The chemical problem at this site is how to cover exposed leucines on the target's helices while accommodating the arginines and carboxylates around them. The target was an RCK N-terminal domain-containing protein from Halobellus, possibly just one domain of it, and the binder was a 67-residue helical miniprotein. All structures and binding changes here were computed, not measured.

Target: MTDTHILVLGGGQIGRRLAEDLTDHPATGDVGFVDGSETAVESAGSNGVTATHAPVTDTDSTAVETARNADVVVLTGDNDGMNLLLAQRVRLRDADIDLVVLVNDPRNREAFDELDVDTVCVAETTAAALDVRISALTTPEENADPIEDSPTRGAVSESSDRSTDRMVR

Starting binder: MNFLIKFVRYLLRQARKRGGKDDEEKIKQLEEYLKELEEPDNTIDELDKLLRKYQKVLIEVFDKYGN

Computed backbone of the complex, before any changes:
């Protein structure tokens, strides 16, 4: 059994939704959420998240103090500079904590390289998800050709290959 | 600590390369921050205090030139 303490910092409704989703995972331990939006904090608290209403800025200490007890800290704010400065403050105090940071502008990604953080680039992730959805709408095979009736292994396969997806080209 | 110095050096490069006359005061503030970061014997609490002291100019320069 893992007892992983995860803290989500900022992000308003994005942070709220993530914290709620993580709380529902069976393998996740405690989930905290600190955000400057009273509405997001109240909603998360109503859904089982340990939520604190405080500014998530590099001048307020609540977020950084709360992070001292976490195994994983996730920074979900919409300002890359603030996310970076908060990540610096967390890393100053804990060289070993796992940091995951949203990067809203892909041109800013390299600024995080020295912090030993894991980044999720919003633009790349969102564009990739949209590309998948749009490609599915324009792919003739999905609209026209019959496909084997059996599950590929896994069906999902997607992939195939191991089996499946390369065969239907 | 090394990551703090590398970041402010990055911002200085961007501001000097892309900035104009209007950014001279911001560049001066970043240079002061870098000088204080490079002092030997800064404690973690002192580094945190420095980061908070310069946070406004750091964010302003990053928002302007980090995009």
């Amino acid at each position: 059994m893992t007892d992983t303490h995860i803290l989500v910092l900022g992000g308003g409704q994005i942070g709220r939704r993530l914290a709620e989703d993580l709380t529902d995972h069976p393998a996740t331990g405690d989930v905290g959420f600190v955000d400057g939006s009273e509405t997001a904090v109240e909603s998360a608290g109503s859904n089982g998240v340990t939520a604190t209403h405080a500014p998530v800025t590099d001048t307020d200490s609540t977020a950084v103090e709360t992070a001292r007890n976490a195994d994983v800290v996730v920074l979900t704010g919409d300002n890359d500079g603030m996310n970076l400065l908060l990540a610096q403050r967390v890393r100053l105090r804990d060289a070993d904590i796992d940091l995951v940071v949203l990067v809203n502008d892909p041109r800013n990604r390299e600024a995080f390289d020295e912090l030993d953080v894991d980044t999720v680039c919003v633009a790349e992730t969102t564009a990739a998800a949209l590309d998948v959805r749009i490609s599915a709408l324009t792919t003739p095979e999905e609209n026209a050709d019959p496909i084997e009736d059996s599950p590929t292994r896994g069906a999902v396969s997607e992939s195939s290959d191991r089996s499946t997806d390369r065969m239907v080209r | 600590m090394n990551f703090l110095i590398k970041f402010v050096r990055y911002l200085l490069r961007q501001a000097r390369k892309r900035g104009g006359k209007d950014d001279e005061e911001k560049i001066k503030q970043l240079e002061e921050y870098l000088k204080e970061l490079e002092e030997p014997d800064n404690t973690i609490d002192e580094l945190d205090k420095l980061l908070r002291k310069y946070q406004k100019v750091l964010i302003e320069v990053f928002d302007k030139y980090g995009n």

The binder met the target mainly through helices 1 and 3. Each mutant was built on the running best, initially the starting design, and compared with it. Mutations always refer to the binder.

Phe3→Leu + Leu51→Met likely disfavored complex formation strongly. Phe3, in helix 1, had rested against target Gln88, Arg91, Leu92 and Leu115, and Leu51, in helix 3, against target Leu85, Gln88 and Arg89. The mutant had no reliable pose, perhaps because both hydrophobic contacts changed shape at once.

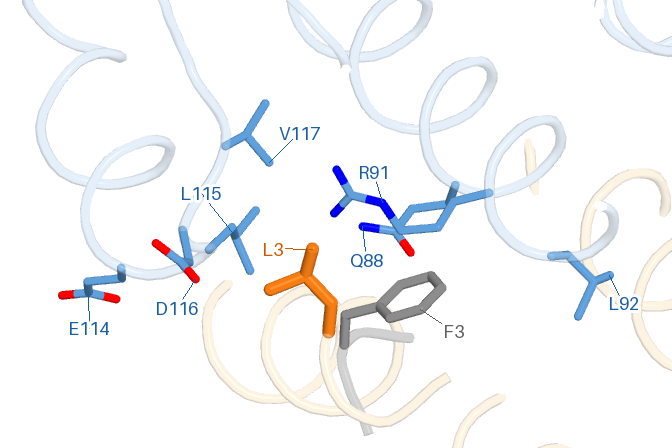
Phe3→Leu near target Gln88, Arg91, Leu92 and Leu115, with the old side chain gray, the new one orange and target residues blue. Throughout, dashed lines are the polar contacts of just the one model drawn; a bond that most other predictions lack is treated as absent in the text.

Basically, Met1→Tyr + Asp45→Glu pushed predicted binding downward. Met1, at the binder's tip, had only grazed target Leu92, and tyrosine made no lasting contact. In helix 3, Asp45 had a salt bridge to target Arg93 that glutamate lost, suggesting that length mattered as well as charge.

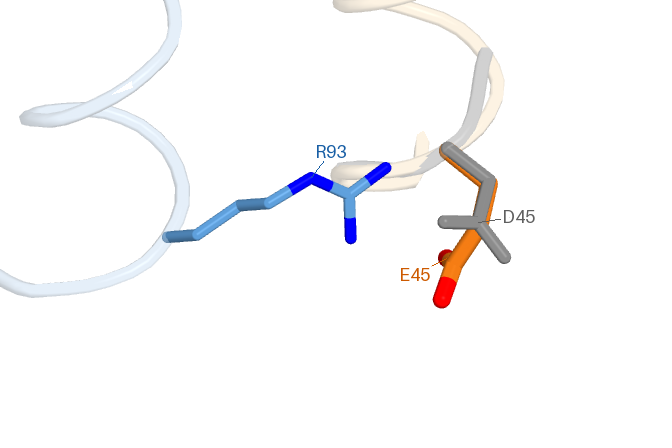
Asp45→Glu beside target Arg93.

The Phe3→Tyr + Ile59→Phe change seemed to hurt in the model. Tyr3 traded packing on target Leu92 for a hydrogen bond to its backbone. Phe59, in helix 3, added target Asn79 and Gly81 to isoleucine's Met82 and Leu85. But binder Lys6 lost its salt bridge to target Glu114 and binder Leu51 left target Leu85, so the added bulk may have unsettled the fit.

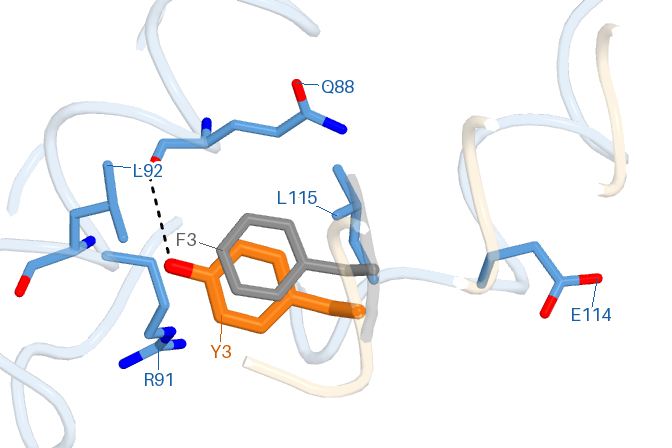
Phe3→Tyr near target Gln88, Arg91, Leu92 and Leu115.

With Met1→Gln + Ile44→Tyr, the binder was predicted to bind less readily. Gln1 made no stable contact. Ile44, in helix 3, had lain against target Leu92 and Arg93, while tyrosine kept only Leu92. Binder Tyr10 reached target Glu114, but the salt bridges from binder Lys6 and Asp45 disappeared, possibly the greater loss.

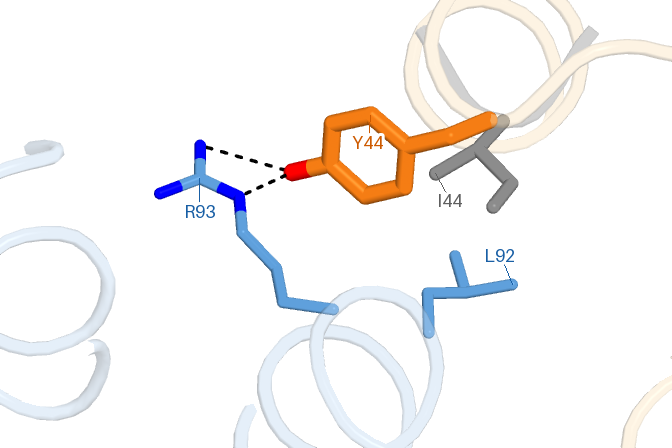
Ile44→Tyr beside target Leu92 and Arg93.

Leu51→Glu + Gln55→Lys likely disfavored complex formation by a wide margin, leaving no dependable pose. Lysine might have suited target Asp58, which Gln55 had touched from helix 3. However, burying a carboxylate against target Leu85 would probably be costly, even with target Arg89 nearby.

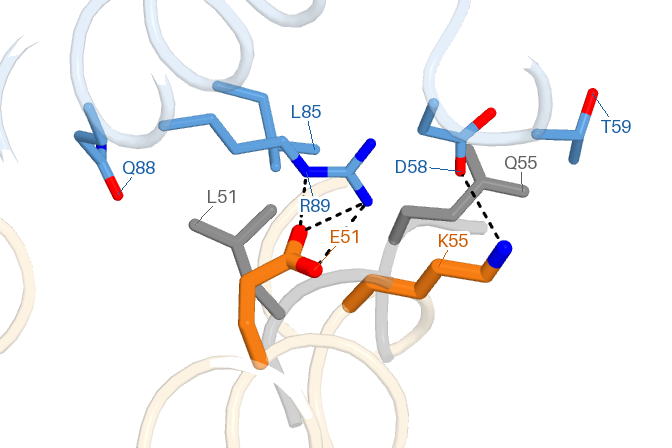
Leu51→Glu + Gln55→Lys near target Asp58, Leu85, Gln88 and Arg89.

Phe3→Asn + Leu58→Asp pushed predicted binding far downward, and the model could not place the binder with confidence. Leu58, in helix 3, had covered target Leu85. Both replacements were small and polar, plausibly poor cover for the target's leucines.

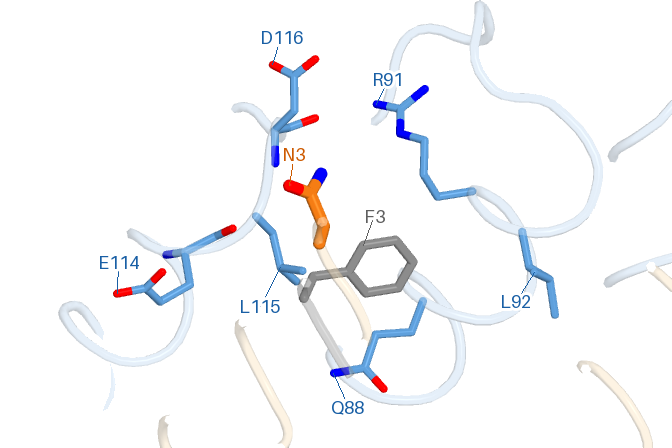
Phe3→Asn near target Gln88, Arg91, Leu92 and Leu115.

The Asp48→Glu + Leu51→Ala change seemed to hurt the computed binding badly. From helix 3, Asp48 had formed salt bridges with target Arg89 and Arg93. Glutamate kept the one to Arg93 and merely packed against Arg89. Ala51 only brushed that same arginine and no longer reached target Leu85 or Gln88, probably leaving a gap.

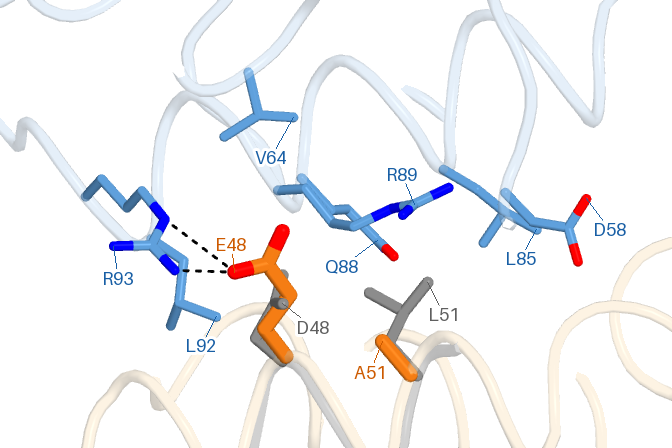
Asp48→Glu + Leu51→Ala near target Leu85, Gln88, Arg89 and Arg93.

Carrying Phe3→Pro + Ile44→Leu, the binder was expected to bind much less readily. No trustworthy pose emerged. Proline removed the aromatic ring and may have distorted the start of helix 1, while leucine reshaped the surface offered to target Leu92 and Arg93.

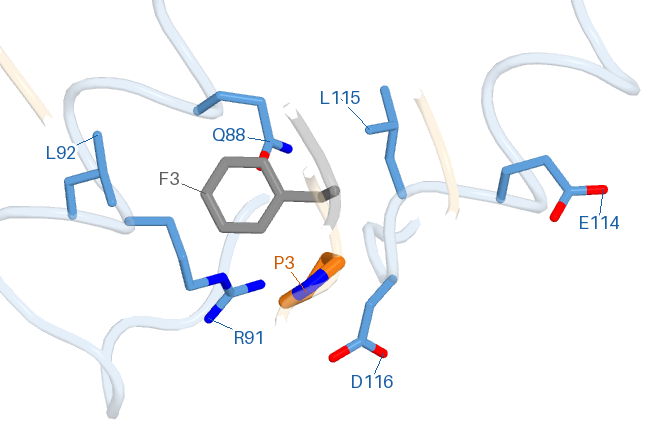
Phe3→Pro near target Gln88, Arg91, Leu92 and Leu115.

Arg52→Asn + Phe62→Asp likely disfavored complex formation heavily, with the pose unresolved. Replacing Arg52, in helix 3, removed a like charge beside target Arg89. But Phe62, farther along, had covered target Asp80, Gly81, Asn108 and Ala111, and aspartate would strip that packing and put two acids together.

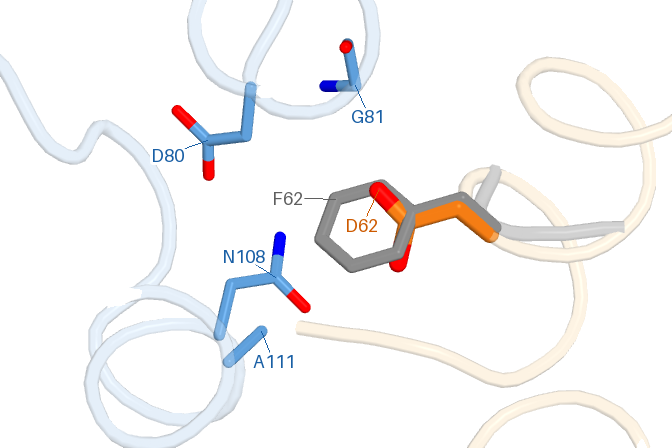
Phe62→Asp, overlaid on the earlier design's pose, near target Asp80, Gly81, Asn108 and Ala111.

Basically, Ile44→Trp + Leu47→His drove predicted binding steeply downward. Trp44 still touched target Leu92 and Arg93, and His47, in helix 3, still touched Leu92. Binder Asp45 lost its salt bridge, and polar histidine may have suited a leucine poorly, but the contacts hardly explained so large a drop.

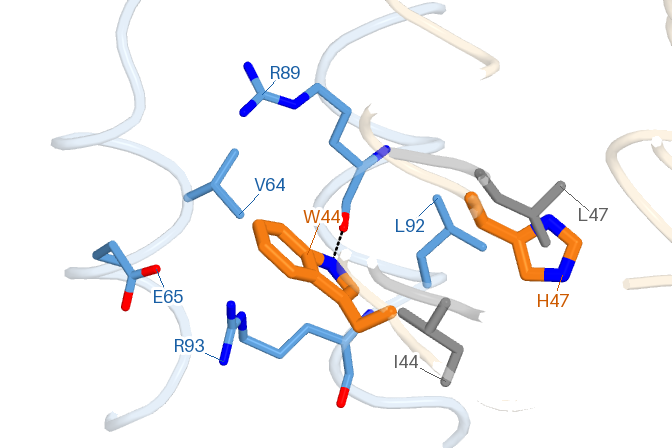
Ile44→Trp + Leu47→His near target Arg89, Leu92 and Arg93.

The Leu4→Met + Ile44→Leu change seemed to hurt greatly in the prediction. Leu4, in helix 1, had contacted target Gln88 and Leu92, whereas methionine kept only Leu92. Leu44 just skimmed target Leu92 and Arg93. Hydrophobicity without the matching shape was apparently insufficient.

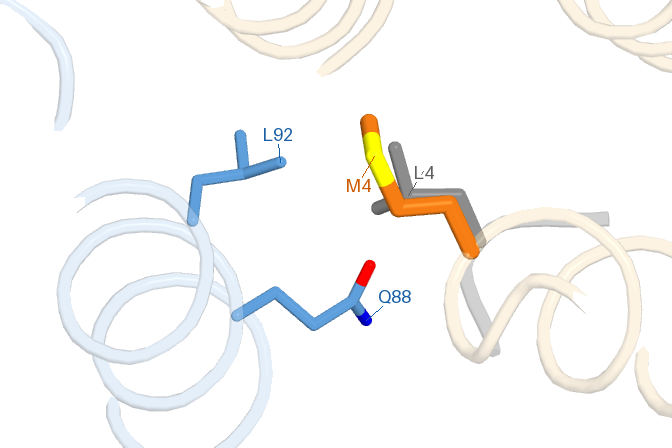
Leu4→Met beside target Gln88 and Leu92.

With Phe62→Val + Asn67→Asp, the modelled binder bound less readily. Valine kept only target Gly81 from the ring's broad footprint, which binder Ile59 now also touched. At the binder's C-terminus, Asp67 largely lost asparagine's contact with target Arg107 despite the complementary charge. Reduced packing was a plausible cause.

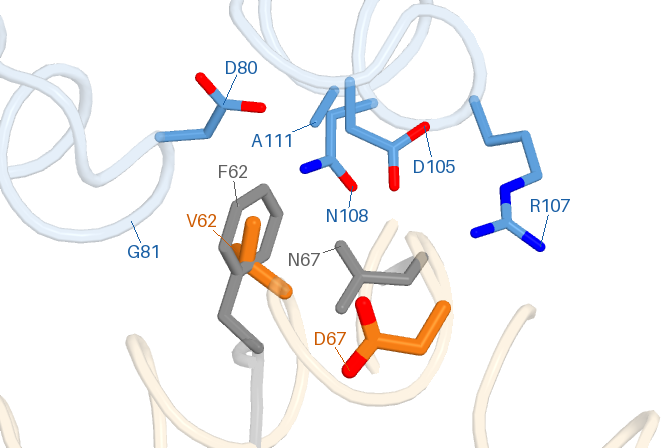
Phe62→Val + Asn67→Asp near target Asp80, Gly81, Arg107, Asn108 and Ala111.

Phe3→Leu + Asp48→Met likely disfavored complex formation severely. No credible pose remained. The pair removed both the ring beside target Leu115 and the carboxylate between target Arg89 and Arg93, and either loss could have been responsible.

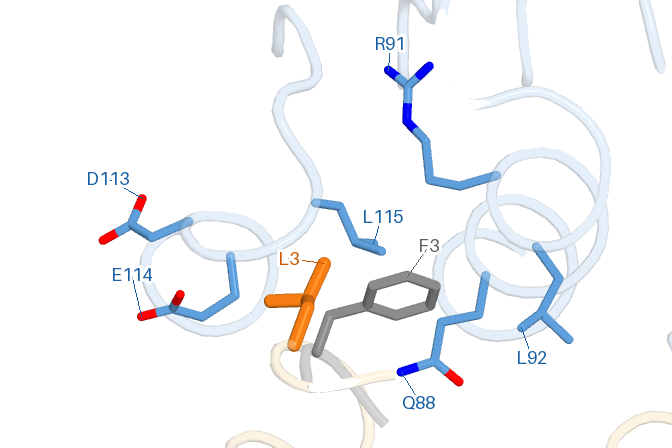
Phe3→Leu, overlaid on the earlier design's pose, near target Gln88, Arg91, Leu92 and Leu115.

Lys49→Tyr + Asp63→Met pushed predicted binding upward, and this mutant became the running best. Both sat in helix 3, where position 49 had no lasting target contact before or after. Asp63 had only grazed target Asn79 and Gly81, whereas methionine packed against target Asp80, and binder Ile59 gained target Gly81. Swapping an acid for a neutral chain beside a target acid may have helped, though Tyr49 could have contributed indirectly.

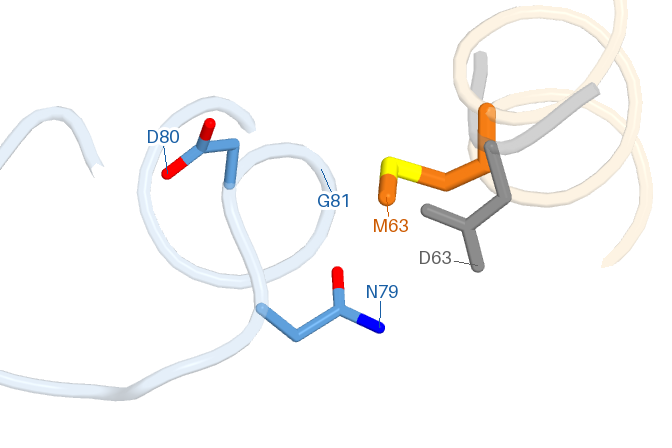
Asp63→Met beside target Asn79, Asp80 and Gly81.

The Phe3→Leu + Ile44→Val change seemed to hurt predicted binding considerably. Val44 retained isoleucine's partners, but Leu3 lost target Gln88, Arg91, Leu92 and Glu114, touching only Leu115 and Asp116. Binder Leu4, Phe7 and Tyr10 gained contacts while binder Ile59 left target Met82, suggesting a shift that failed to replace the ring's packing.

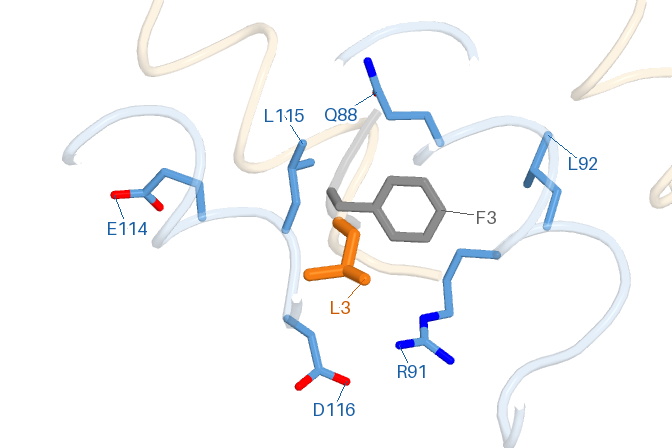
Phe3→Leu near target Gln88, Arg91, Leu92, Leu115 and Asp116.

Given Phe7→Gln + Ile59→Val, the binder was predicted to bind more readily, and this became the running best. In helix 1, Phe7's packing on target Leu84 gave way to a hydrogen bond from Gln7 to target Gln88. Val59 kept target Gly81 and Met82 but released Leu85. Binder Leu4 gained target Leu92, and binder Arg52 hydrogen-bonded to the backbone of target Thr59. Smaller side chains may have let the helices settle better, even though binder Gln55 left target Asp58 and binder Asp48 approached the like-charged target Glu65.

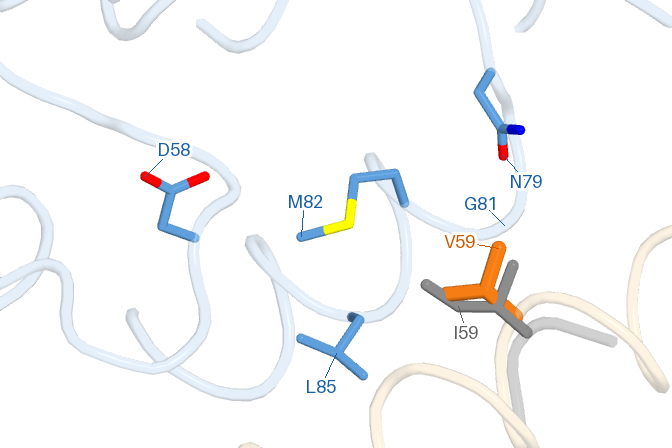
Ile59→Val near target Gly81, Met82 and Leu85.

Leu47→His + Phe62→Leu likely disfavored complex formation sharply. His47 stayed on target Leu92, but Leu62 kept only target Leu84, abandoning Asp80, Gly81, Asn108 and Ala111. Binder Gln7 also lost its hydrogen bond, and new contacts from binder Tyr10 and Gln55 apparently could not compensate. As with valine, an aliphatic chain seemed a poor substitute for the ring.

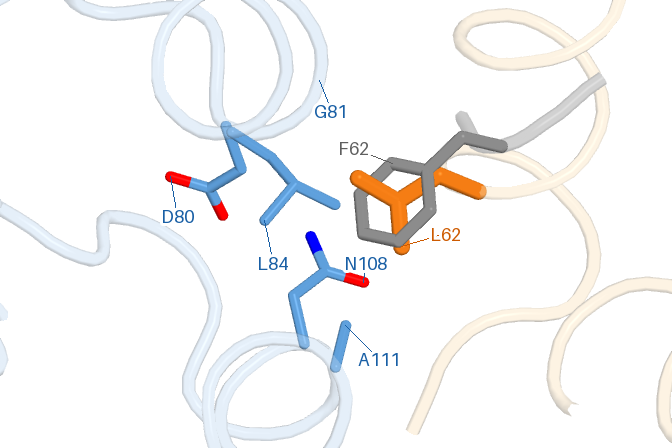
Phe62→Leu near target Asp80, Gly81, Leu84, Asn108 and Ala111.

Basically, Asp45→Phe + Asp48→Glu sent predicted binding far downward. Glu48 held both salt bridges to target Arg89 and Arg93, but Phe45 lost its own and found no steady partner. Binder Ile44 came away from target Leu92 and Arg93, and binder Gln7 switched from target Gln88 to the backbone of Ala111. This end of helix 3 had probably loosened.

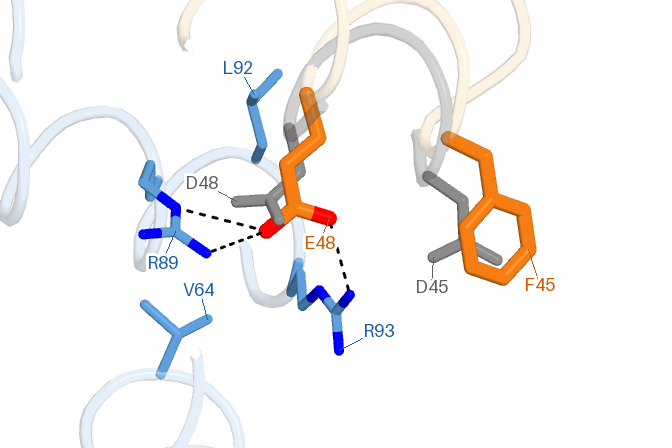
Asp45→Phe + Asp48→Glu near target Arg89, Leu92 and Arg93.

The Lys6→Leu + Val61→Leu change seemed to do essentially nothing to predicted binding, so it was not kept. Leu6, in helix 1, gave up lysine's salt bridge and only brushed target Glu114, while position 61, in helix 3, stayed clear of the target. Binder Leu4 lost target Leu92 and binder Gln7 lost its hydrogen bond. These contacts may have been dispensable, or offset by something the contacts did not reveal.

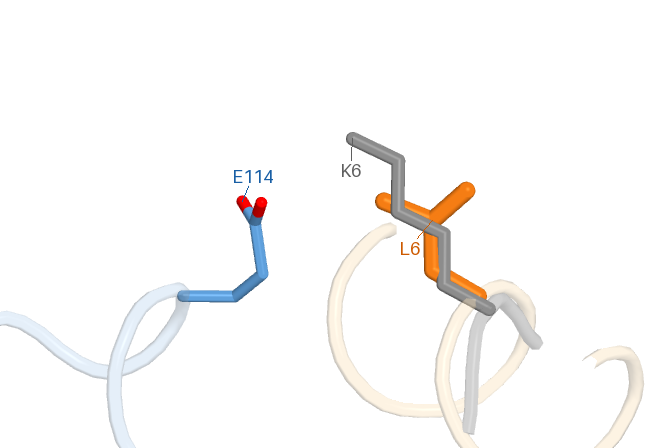
Lys6→Leu beside target Glu114.

The best design overall carried Phe7→Gln + Lys49→Tyr + Ile59→Val + Asp63→Met. It had a confidently modelled interface and was predicted to bind far better than the start.

Final binder: MNFLIKQVRYLLRQARKRGGKDDEEKIKQLEEYLKELEEPDNTIDELDYLLRKYQKVLVEVFMKYGN

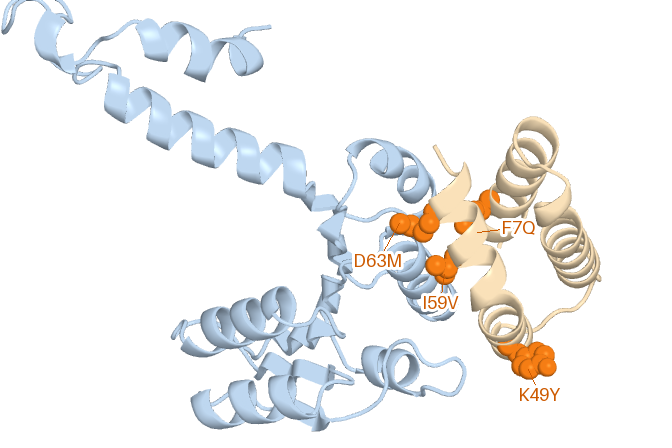
The whole final complex, with the target pale blue, the binder pale orange and side chains that differ from the start as orange spheres.

Because mutations came in pairs, the preferences at single positions are inferences. The predictions favor phenylalanine at binder position 3, against target Gln88, Arg91, Leu92 and Leu115, and at 62, over target Asp80, Gly81, Leu84, Asn108 and Ala111. Between these rings they favor closely fitted aliphatic chains: binder Leu4, Ile44 and Leu47 around target Leu92, and binder Leu51 and Leu58 on target Leu85. For target Arg89 and Arg93, they favor short carboxylates, binder Asp45 and Asp48.

They also favor polar Gln7 together with compact Val59, and neutral Met63 by the target's Asn79 to Gly81 stretch together with Tyr49, while the binder's Lys6 salt bridge appears optional. The things to avoid are shrinking either ring, putting charges on the target's leucines, adding bulk at binder position 44, and assuming that a similar side chain will fit equally well.